Nanobody variants against an HTH Mu-type domain-containing protein

The target is an HTH Mu-type domain-containing protein from Burkholderiales.

Target sequence: MPQETRRALARKYKETVRPAGVFAVRNTLSGRLYVAGSLDVEGAMNRARFELGLGSHRNKALVRDWAAHGAANFSFEVIDRVKERDDPAFDRAAELEKLLVLWREELQCHGDRGYDAP

Starting nanobody, numbered sequentially rather than by an antibody scheme: EVQLLESGGGEVQPGGSLRLSCAASGFTLSSYVMSWYRQAPGKQREWVSYILTAGYTSYAESVKGRFTISRDNAKNTLYLQMSSLRAEDTAVYYCAKKDLSGISVQSPSSMDVWGQGTLVTVKP

Predicted complex (target, then binder):
């Protein structure tokens, strides 16, 4: 395999392989959690951090607490990742949705414990 | 006192099977996310499997299809049934209880109680 072709394939692999998963934003003062999922979990956390800083994030309760407490009192963490399969029939998005539902219930991030409405 | 005690390790031939047990005391095992980890010589401790409070299970790719996590709530015991064992499965196996404040399920730092480990050796 030509060296240029090998480098091109390696670069494409890095650019197309994004970990899918679920993450949390935690209010470290209250313990409240915001839990979300994405087919690019690292990108989604970066976007959430950016949107919260601008006050444009869709979760209004989280935006309010972020503005009131400041960014230093929130932490971002990946909870779990979709276990990818080398199978053309594997539906990453369906597995992600299942994982998100399971982790929201597991972490009990509804009502006072979380930012997600039931 | 909150404790986890692993047992069932030993030597086995390739393709063989073992069942590891993890007896929990001082807490109700089914109220927490429980995990198995392993540490091979010279390697970092790595996640193997978890079971959520509702019973959903997940596995590392390297063991999927060969290992099964389960629990017996009446005995307050976690299990890892291992089959089709390979040389690369040689490690000390640990059960762990996830901390309620810990978020990441695959990070050892999210676990607040660990067992002492049980050694599994798969002979060449």
């Amino acid at each position: 395999m030509p060296q240029e072709t090998r480098r091109a394939l390696a670069r494409k692999y890095k650019e197309t392989v994004r970990p899918a998963g679920v993450f949390a934003v935690r209010n470290t003062l209250s313990g409240r959690l915001y839990v979300a999922g994405s087919l690019d979990v690292e990108g989604a956390m970066n976007r959430a951090r950016f949107e919260l800083g601008l006050g444009s994030h869709r979760n209004k309760a989280l935006v309010r607490d972020w503005a009131a407490h400041g960014a230093a009192n929130f932490s971002f963490e990946v909870i779990d990742r979709v276990k990818e399969r080398d199978d053309p029939a594997f539906d990453r998005a369906a597995e992600l949705e299942k994982l998100l539902v399971l982790w929201r219930e597991e972490l009990q991030c509804h009502g006072d414990r979380g930012y997600d409405a039931p | 006192e909150v404790q986890l005690l692993e047992s069932g390790g030993g030597e086995v031939q390739p393709g063989g099977s073992l069942r590891l047990s993890c007896a929990a005391s001082g807490f109700t095992l089914s109220s927490y996310v429980m995990s198995w980890y392993r540490q091979a010589p010279g390697k970092q401790r790595e996640w193997v499997s978890y079971i959520l409070t509702a019973g959903y299970t997940s596995y590392a790719e390297s063991v999927k299809g060969r290992f099964t996590i389960s629990r017996d709530n009446a005995k307050n015991t976690l299990y890892l049934q291992m089959s089709s064992l390979r040389a690369e499965d040689t490690a000390v196996y640990y059960c762990a209880k996830k901390d309620l404040s810990g978020i990441s399920v695959q990070s050892p730092s999210s676990m607040d109680v660990w067992g002492q480990g049980t050694l599994v050796t798969v002979k060449p």

All structures and changes in binding described here are computed predictions, not laboratory measurements.

The first variant changes isoleucine 103 to leucine in the binder's CDR3 and is predicted to bind the target far more tightly. Both side chains rest against target Ala24, Arg26 and Glu77, but leucine trades Ile79 for Leu33 and Leu107. Branching farther from the backbone probably fits this largely nonpolar patch better. Elsewhere, binder Leu52, Tyr56 and Lys98 gain contact with target Leu102, Leu99 and Trp103 respectively, while binder Gln106 loses its hydrogen bond to target Asp80. This variant becomes the current lead.

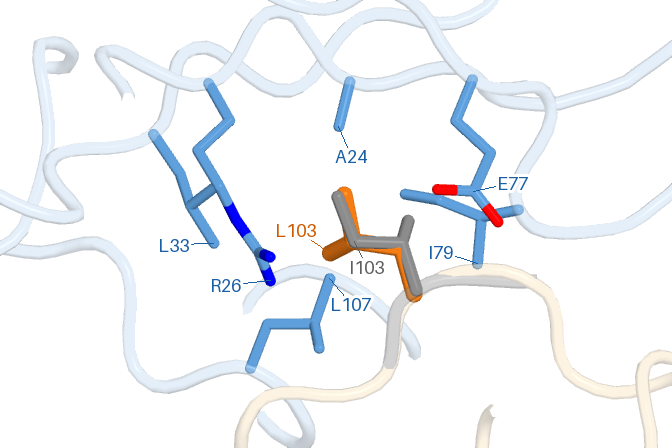
Isoleucine 103 to leucine, with the old side chain in gray, the new one in orange, and target Ala24, Arg26, Leu33, Glu77, Ile79 and Leu107 in blue. These views use one predicted model apiece and draw its polar contacts as dashes; the text follows the consensus of the predictions, so the two can differ.

Between the current lead and a variant combining tyrosine 50 to phenylalanine, tyrosine 56 to lysine and leucine 103 to proline, the better predicted binder is the lead, by far. The variant cannot be placed reliably on the target. In CDR2 it lacks the hydroxyls that bond to target Asp80 and Glu95, and proline may distort CDR3, but these effects cannot be separated.

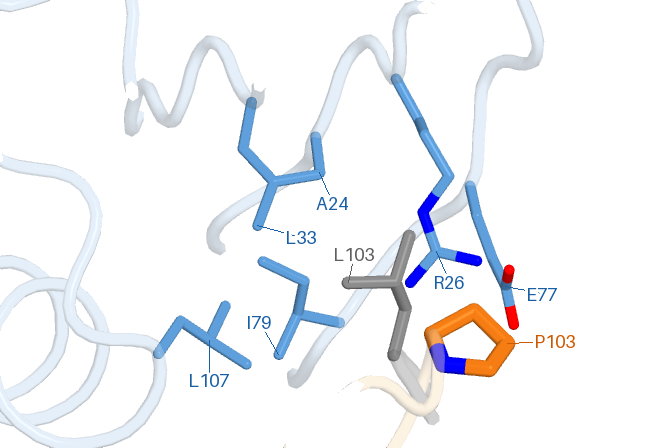
Leucine 103 to proline, overlaid on the earlier pose near target Ala24, Leu33 and Leu107.

Changing tyrosine 50 to aspartate, tyrosine 56 to isoleucine and valine 105 to threonine produces much weaker predicted binding. No dependable complex emerges, so only the lead's contacts offer clues. Binder Asp50 would face the like charge of target Asp80, position 56 would lose its ring, and Thr105 would bring a polar group against target Trp103.

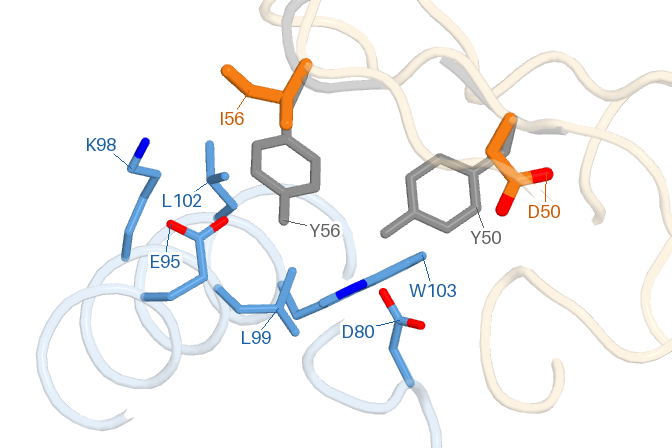
Tyrosine 56 to isoleucine and tyrosine 50 to aspartate, overlaid on the earlier pose near target Asp80, Glu95, Leu102 and Trp103.

After threonine 53 to serine, lysine 98 to proline and leucine 103 to alanine, the nanobody is expected to bind much more loosely. Binder Ser53 keeps the hydrogen bonds to target Glu106 without threonine's packing, Pro98 loses target Trp103, and Ala103 hardly reaches the patch leucine filled. The backbone bond from binder Val105 to target Ile79 also disappears, suggesting a loosened CDR3 that new hydrogen bonds elsewhere cannot offset.

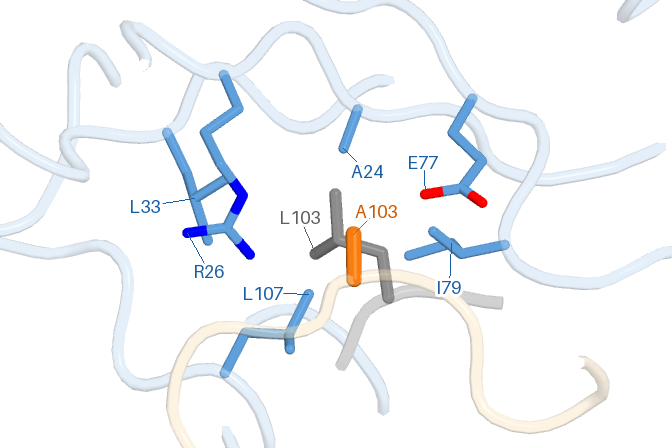
Leucine 103 to alanine, with target Arg26, Leu33, Glu77 and Ile79.

Following serine 58 to asparagine and glutamine 106 to glutamate, predicted binding is enhanced. Both binder positions previously only grazed target Lys83. Now Asn58 in CDR2 packs against it and Glu106 in CDR3 forms a salt bridge with it, which apparently outweighs placing an acid near target Asp80. Neither mutation is tested alone, and both pass into the current lead.

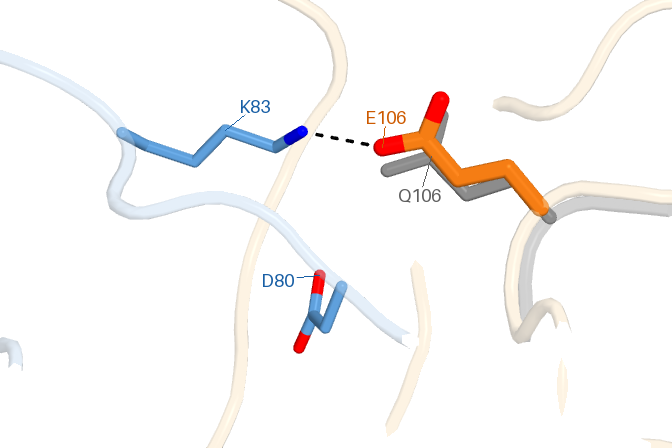
Glutamine 106 to glutamate, with target Asp80 and Lys83.

With alanine 54 to serine, the nanobody is predicted to bind about as tightly as the current lead. Either residue at this CDR2 position merely brushes target Leu102 and Glu106, and the added hydroxyl finds no partner. The lead keeps alanine.

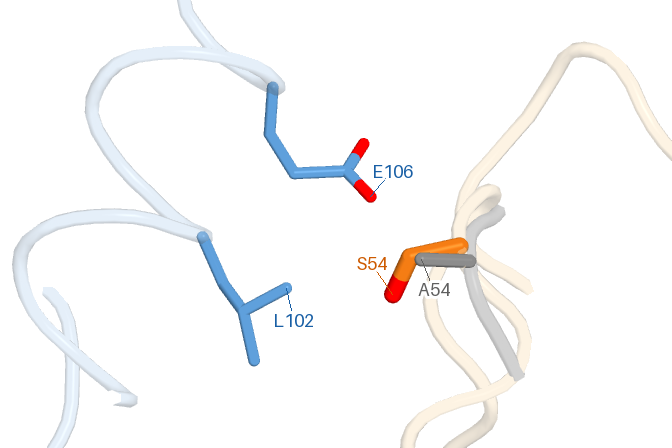
Alanine 54 to serine, with target Leu102 and Glu106.

Of the current lead and the serine 104 to alanine variant, neither is the better predicted binder. This CDR3 residue lies against target Glu77 and makes a backbone hydrogen bond to it. Alanine preserves both interactions, so the hydroxyl appears dispensable. The lead is unchanged.

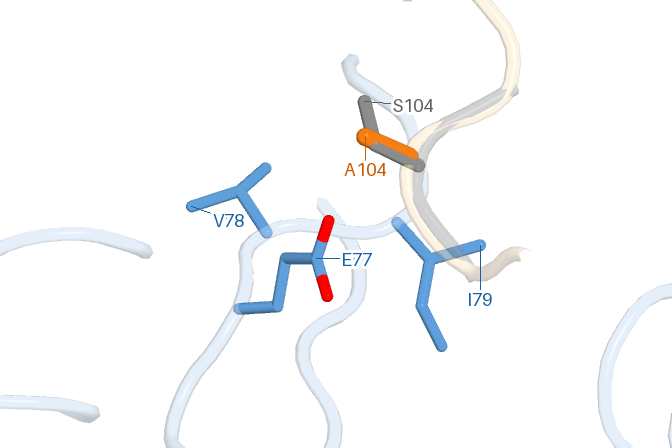
Serine 104 to alanine, with target Glu77, Val78 and Ile79.

Pairing valine 33 to threonine with glutamate 106 to lysine produces far weaker computed binding. The variant has no trustworthy bound arrangement. Reversing the charge at binder position 106 would replace the salt bridge to target Lys83 with repulsion, a plausible cause. Val33 in CDR1 only skims target Trp103 and Glu106, although its replacement may contribute too.

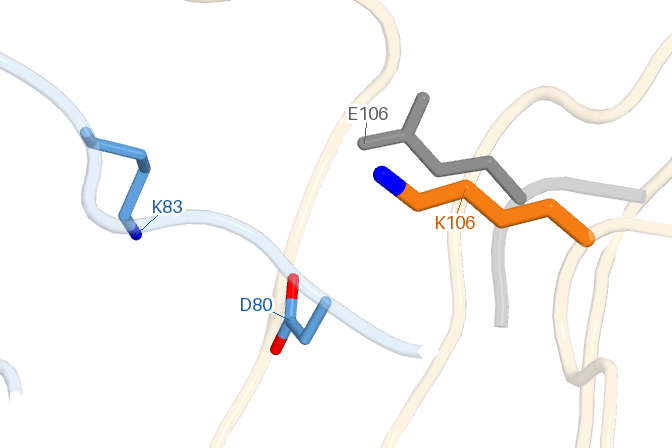
Glutamate 106 to lysine, with target Asp80 and Lys83.

After tyrosine 56 to isoleucine and leucine 103 to alanine, the binder is expected to hold the target far more loosely. Its placement is uncertain, but the mutations shrink two hydrophobic contacts at once: the ring against target Leu99 and Leu102, and the leucine against target Ala24, Leu33 and Leu107.

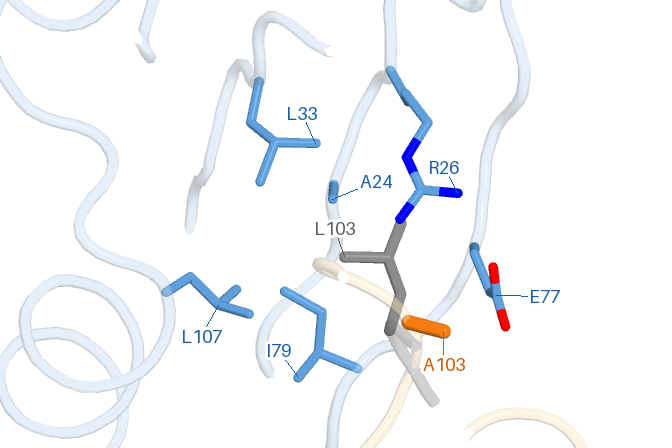
Leucine 103 to alanine, overlaid on the earlier pose near target Ala24, Leu33 and Leu107.

Following tyrosine 56 to phenylalanine, tyrosine 59 to glutamine and serine 101 to tryptophan, modelled binding is essentially unaltered. Binder Phe56 loses its hydrogen bond and packing with target Glu95 but still covers Lys98, Leu99 and Leu102. Binder Gln59 stays at the fringe of target Lys83, while Trp101 keeps the backbone bond to target Arg26 and adds packing there and at Gly31. The ring at 56 seems to matter more than its hydroxyl, though tryptophan could be masking a loss. None of these mutations is kept.

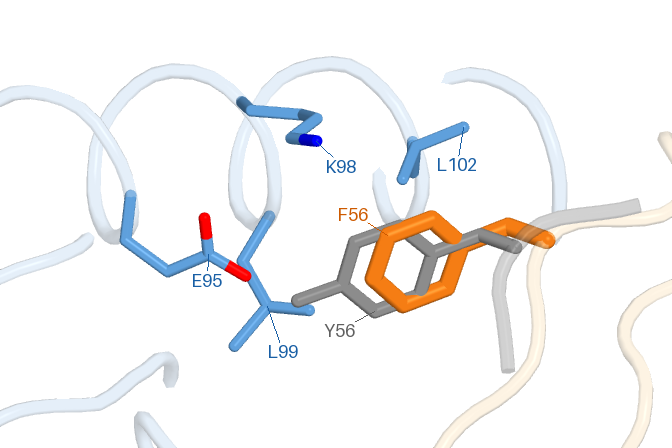
Tyrosine 56 to phenylalanine, with target Glu95, Lys98, Leu99 and Leu102.

With tyrosine 56 to lysine alone, the nanobody is predicted to bind far less tightly. Tyrosine spans Glu95, Lys98, Leu99 and Leu102 on the target helix, whereas lysine retains only Leu102. Binder Tyr50, Asn58 and Lys98 also lose packing, although Glu61 gains contact with target Arg85. A flexible, charged chain is probably a poor substitute for a broad ring on this surface, and here the loss belongs to one position.

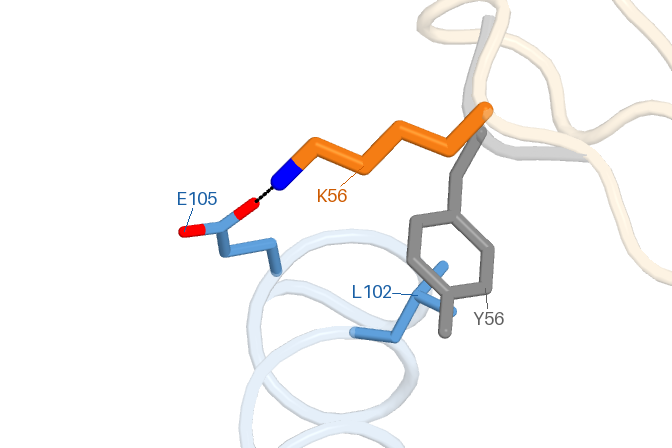
Tyrosine 56 to lysine, with the old binder overlaid on the new pose near target Leu102 and Glu105.

Between the current lead and a variant with alanine 54 to serine, serine 101 to aspartate and serine 104 to alanine, the better predicted binder is the variant. The contacts do not explain why. Binder Ser54 remains peripheral, Asp101 keeps the backbone bond to target Arg26, Ala104 touches target Glu77 without the earlier hydrogen bond, and Leu52 loses some packing. The mutations at 54 and 104 were each neutral alone, so attraction between Asp101 and target Arg26 is a possibility, but no salt bridge is modelled. All three enter the current lead.

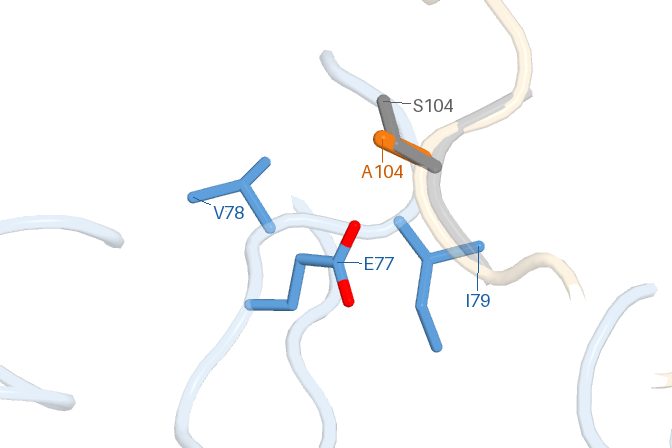
Serine 104 to alanine, with target Glu77, Val78 and Ile79.

Combining threonine 53 to tyrosine with tyrosine 56 to asparagine produces much weaker predicted binding. No convincing complex forms in the model. A bulky ring at binder position 53 may disrupt the close hydrogen bonding to target Glu106, while asparagine is probably too small and polar to cover target Leu99 and Leu102.

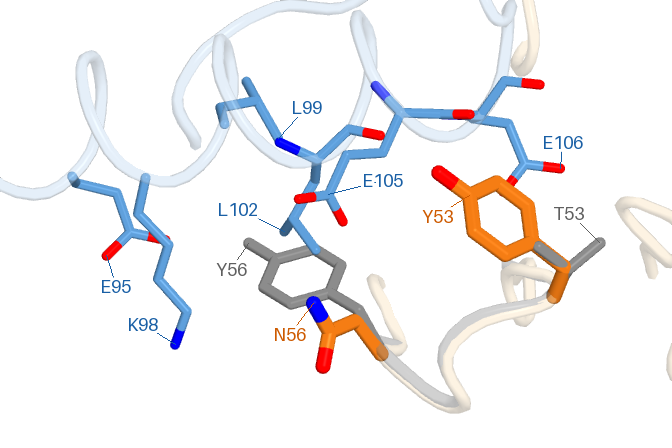
Tyrosine 56 to asparagine and threonine 53 to tyrosine, overlaid on the earlier pose near target Glu95, Leu99, Leu102 and Glu106.

After tyrosine 59 to tryptophan, the nanobody is expected to bind much as before. The tyrosine has only glancing contact with target Lys83, whereas tryptophan rests against target Arg85, and binder Leu52 and Tyr56 regain some packing. Arg85 lies in a loop, where extra contact may be worth little. The lead keeps tyrosine.

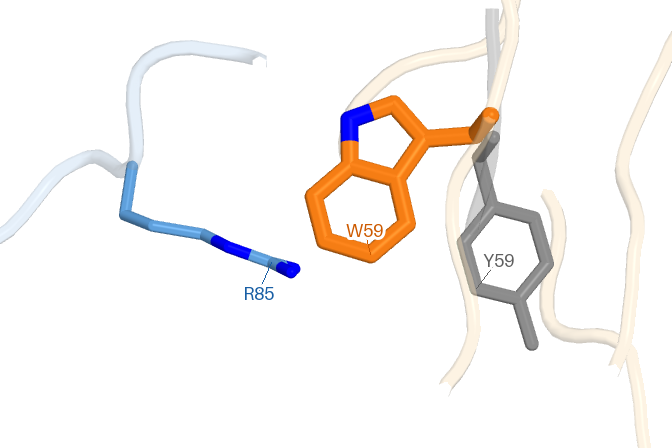
Tyrosine 59 to tryptophan, with target Arg85.

Following threonine 53 to serine and leucine 103 to isoleucine, computed binding is reduced. Binder Ser53 again bonds to target Glu106 without packing against it. Binder Ile103 picks up target Ile79 but loses Arg26 and Leu107, and a new contact between binder Val33 and target Trp103 does not compensate. This agrees with the earlier preference for leucine, though threonine's missing methyl may share responsibility.

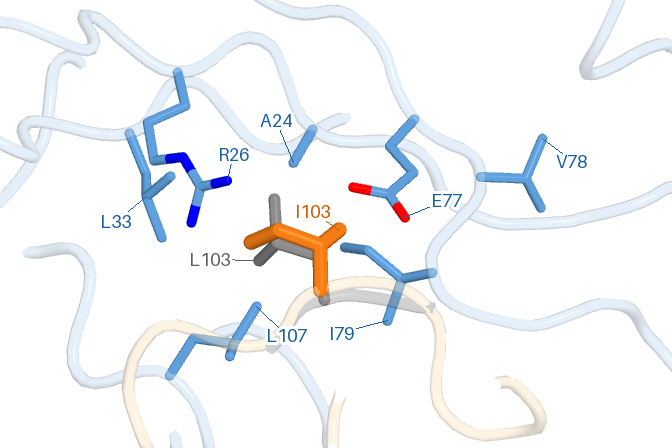
Leucine 103 to isoleucine, with target Ala24, Arg26, Leu33, Ile79 and Leu107.

With tyrosine 56 to aspartate and tyrosine 59 to asparagine, the nanobody is predicted to bind far less tightly. Its position on the target is unresolved. Aspartate would remove the aromatic cover from the helix and put a negative charge near target Glu95. That seems the likelier cause, since binder position 59 has tolerated other residues, but this pair does not isolate it.

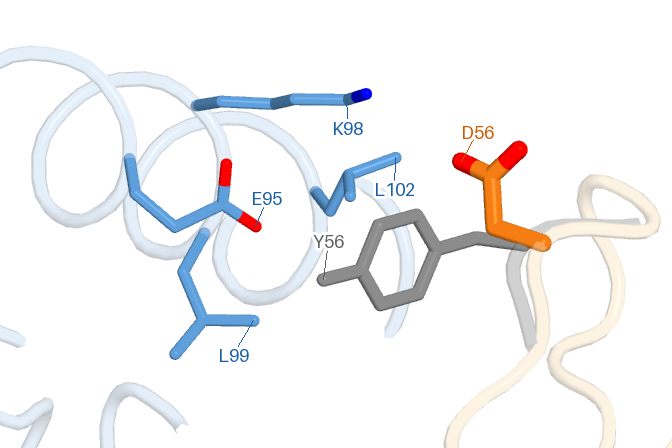
Tyrosine 56 to aspartate, overlaid on the earlier pose near target Glu95, Lys98, Leu99 and Leu102.

Of the current lead and a variant with asparagine 58 to histidine and glutamate 106 to aspartate, the lead is much the better predicted binder. Binder His58 still lies against target Lys83, but the shorter Asp106 loses the salt bridge, and binder Lys98 leaves target Trp103. The acid's reach may matter as well as its charge, although histidine could also carry a cost.

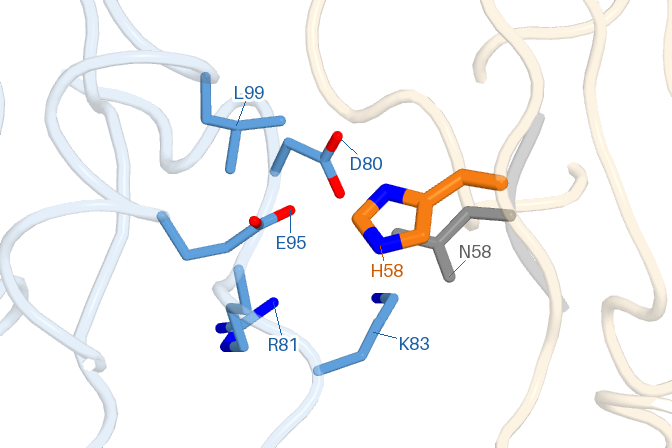
Asparagine 58 to histidine, with target Asp80, Arg81, Lys83, Glu95 and Leu99.

Changing threonine 53 to asparagine and valine 105 to tryptophan produces far weaker predicted binding. There is no reliable structure to inspect. In the lead, binder Val105 sits against target Asp80 and Trp103 while its backbone pairs with Ile79, an arrangement tryptophan could crowd. Binder Asn53 may also fit target Glu106 less well.

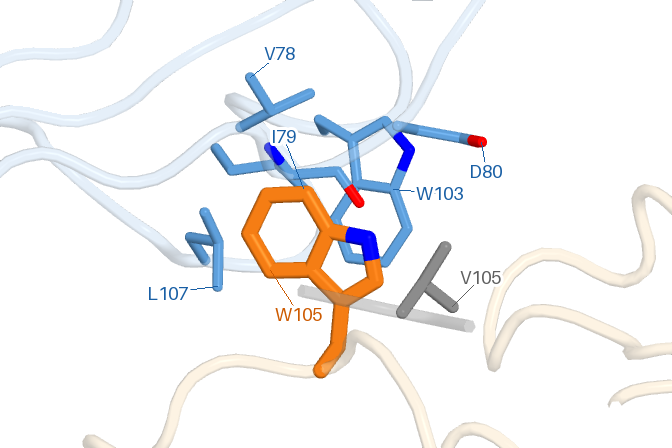
Valine 105 to tryptophan, overlaid on the earlier pose near target Ile79, Asp80 and Trp103.

The best design overall is the current lead, which differs from the start by Ser54, Asn58, Asp101, Leu103, Ala104 and Glu106. Its interface is confidently modelled, and it is predicted to bind far better than the starting nanobody.

Final sequence: EVQLLESGGGEVQPGGSLRLSCAASGFTLSSYVMSWYRQAPGKQREWVSYILTSGYTNYAESVKGRFTISRDNAKNTLYLQMSSLRAEDTAVYYCAKKDLDGLAVESPSSMDVWGQGTLVTVKP

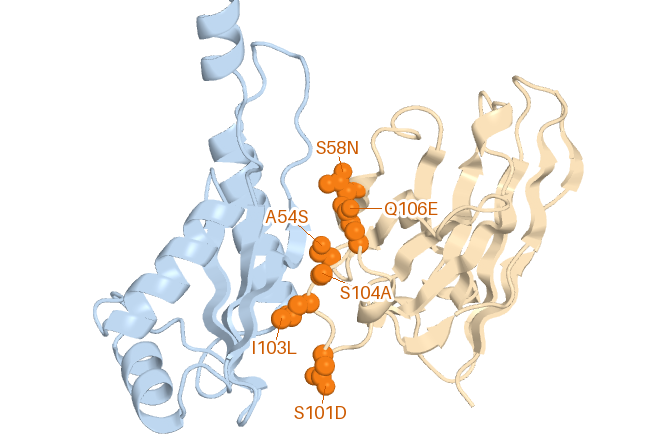
The whole final complex, with the target in pale blue, the binder in pale orange and side chains that differ from the start as orange spheres.

The predictions favor a binder with two hydrophobic anchors, each supported by a single-mutation comparison. One is leucine at 103, against target Ala24, Leu33 and Leu107. The other is an aromatic ring at 56, across target Lys98, Leu99 and Leu102. Evidence from combined mutations also favors binder Asn58 and Glu106 around target Lys83, Thr53 at target Glu106, Tyr50 at target Asp80, and a compact Val105 pairing with the backbone of target Ile79. Aspartate at binder position 101 may help near target Arg26, while binder positions 54, 59 and 104 show some tolerance.

The clearest things to avoid are lysine at binder position 56 and isoleucine at 103. The predictions also disfavor combinations that put other nonaromatic residues at 56, place alanine or proline at 103, shorten or reverse the acid at 106, or add bulk at 53 and 105.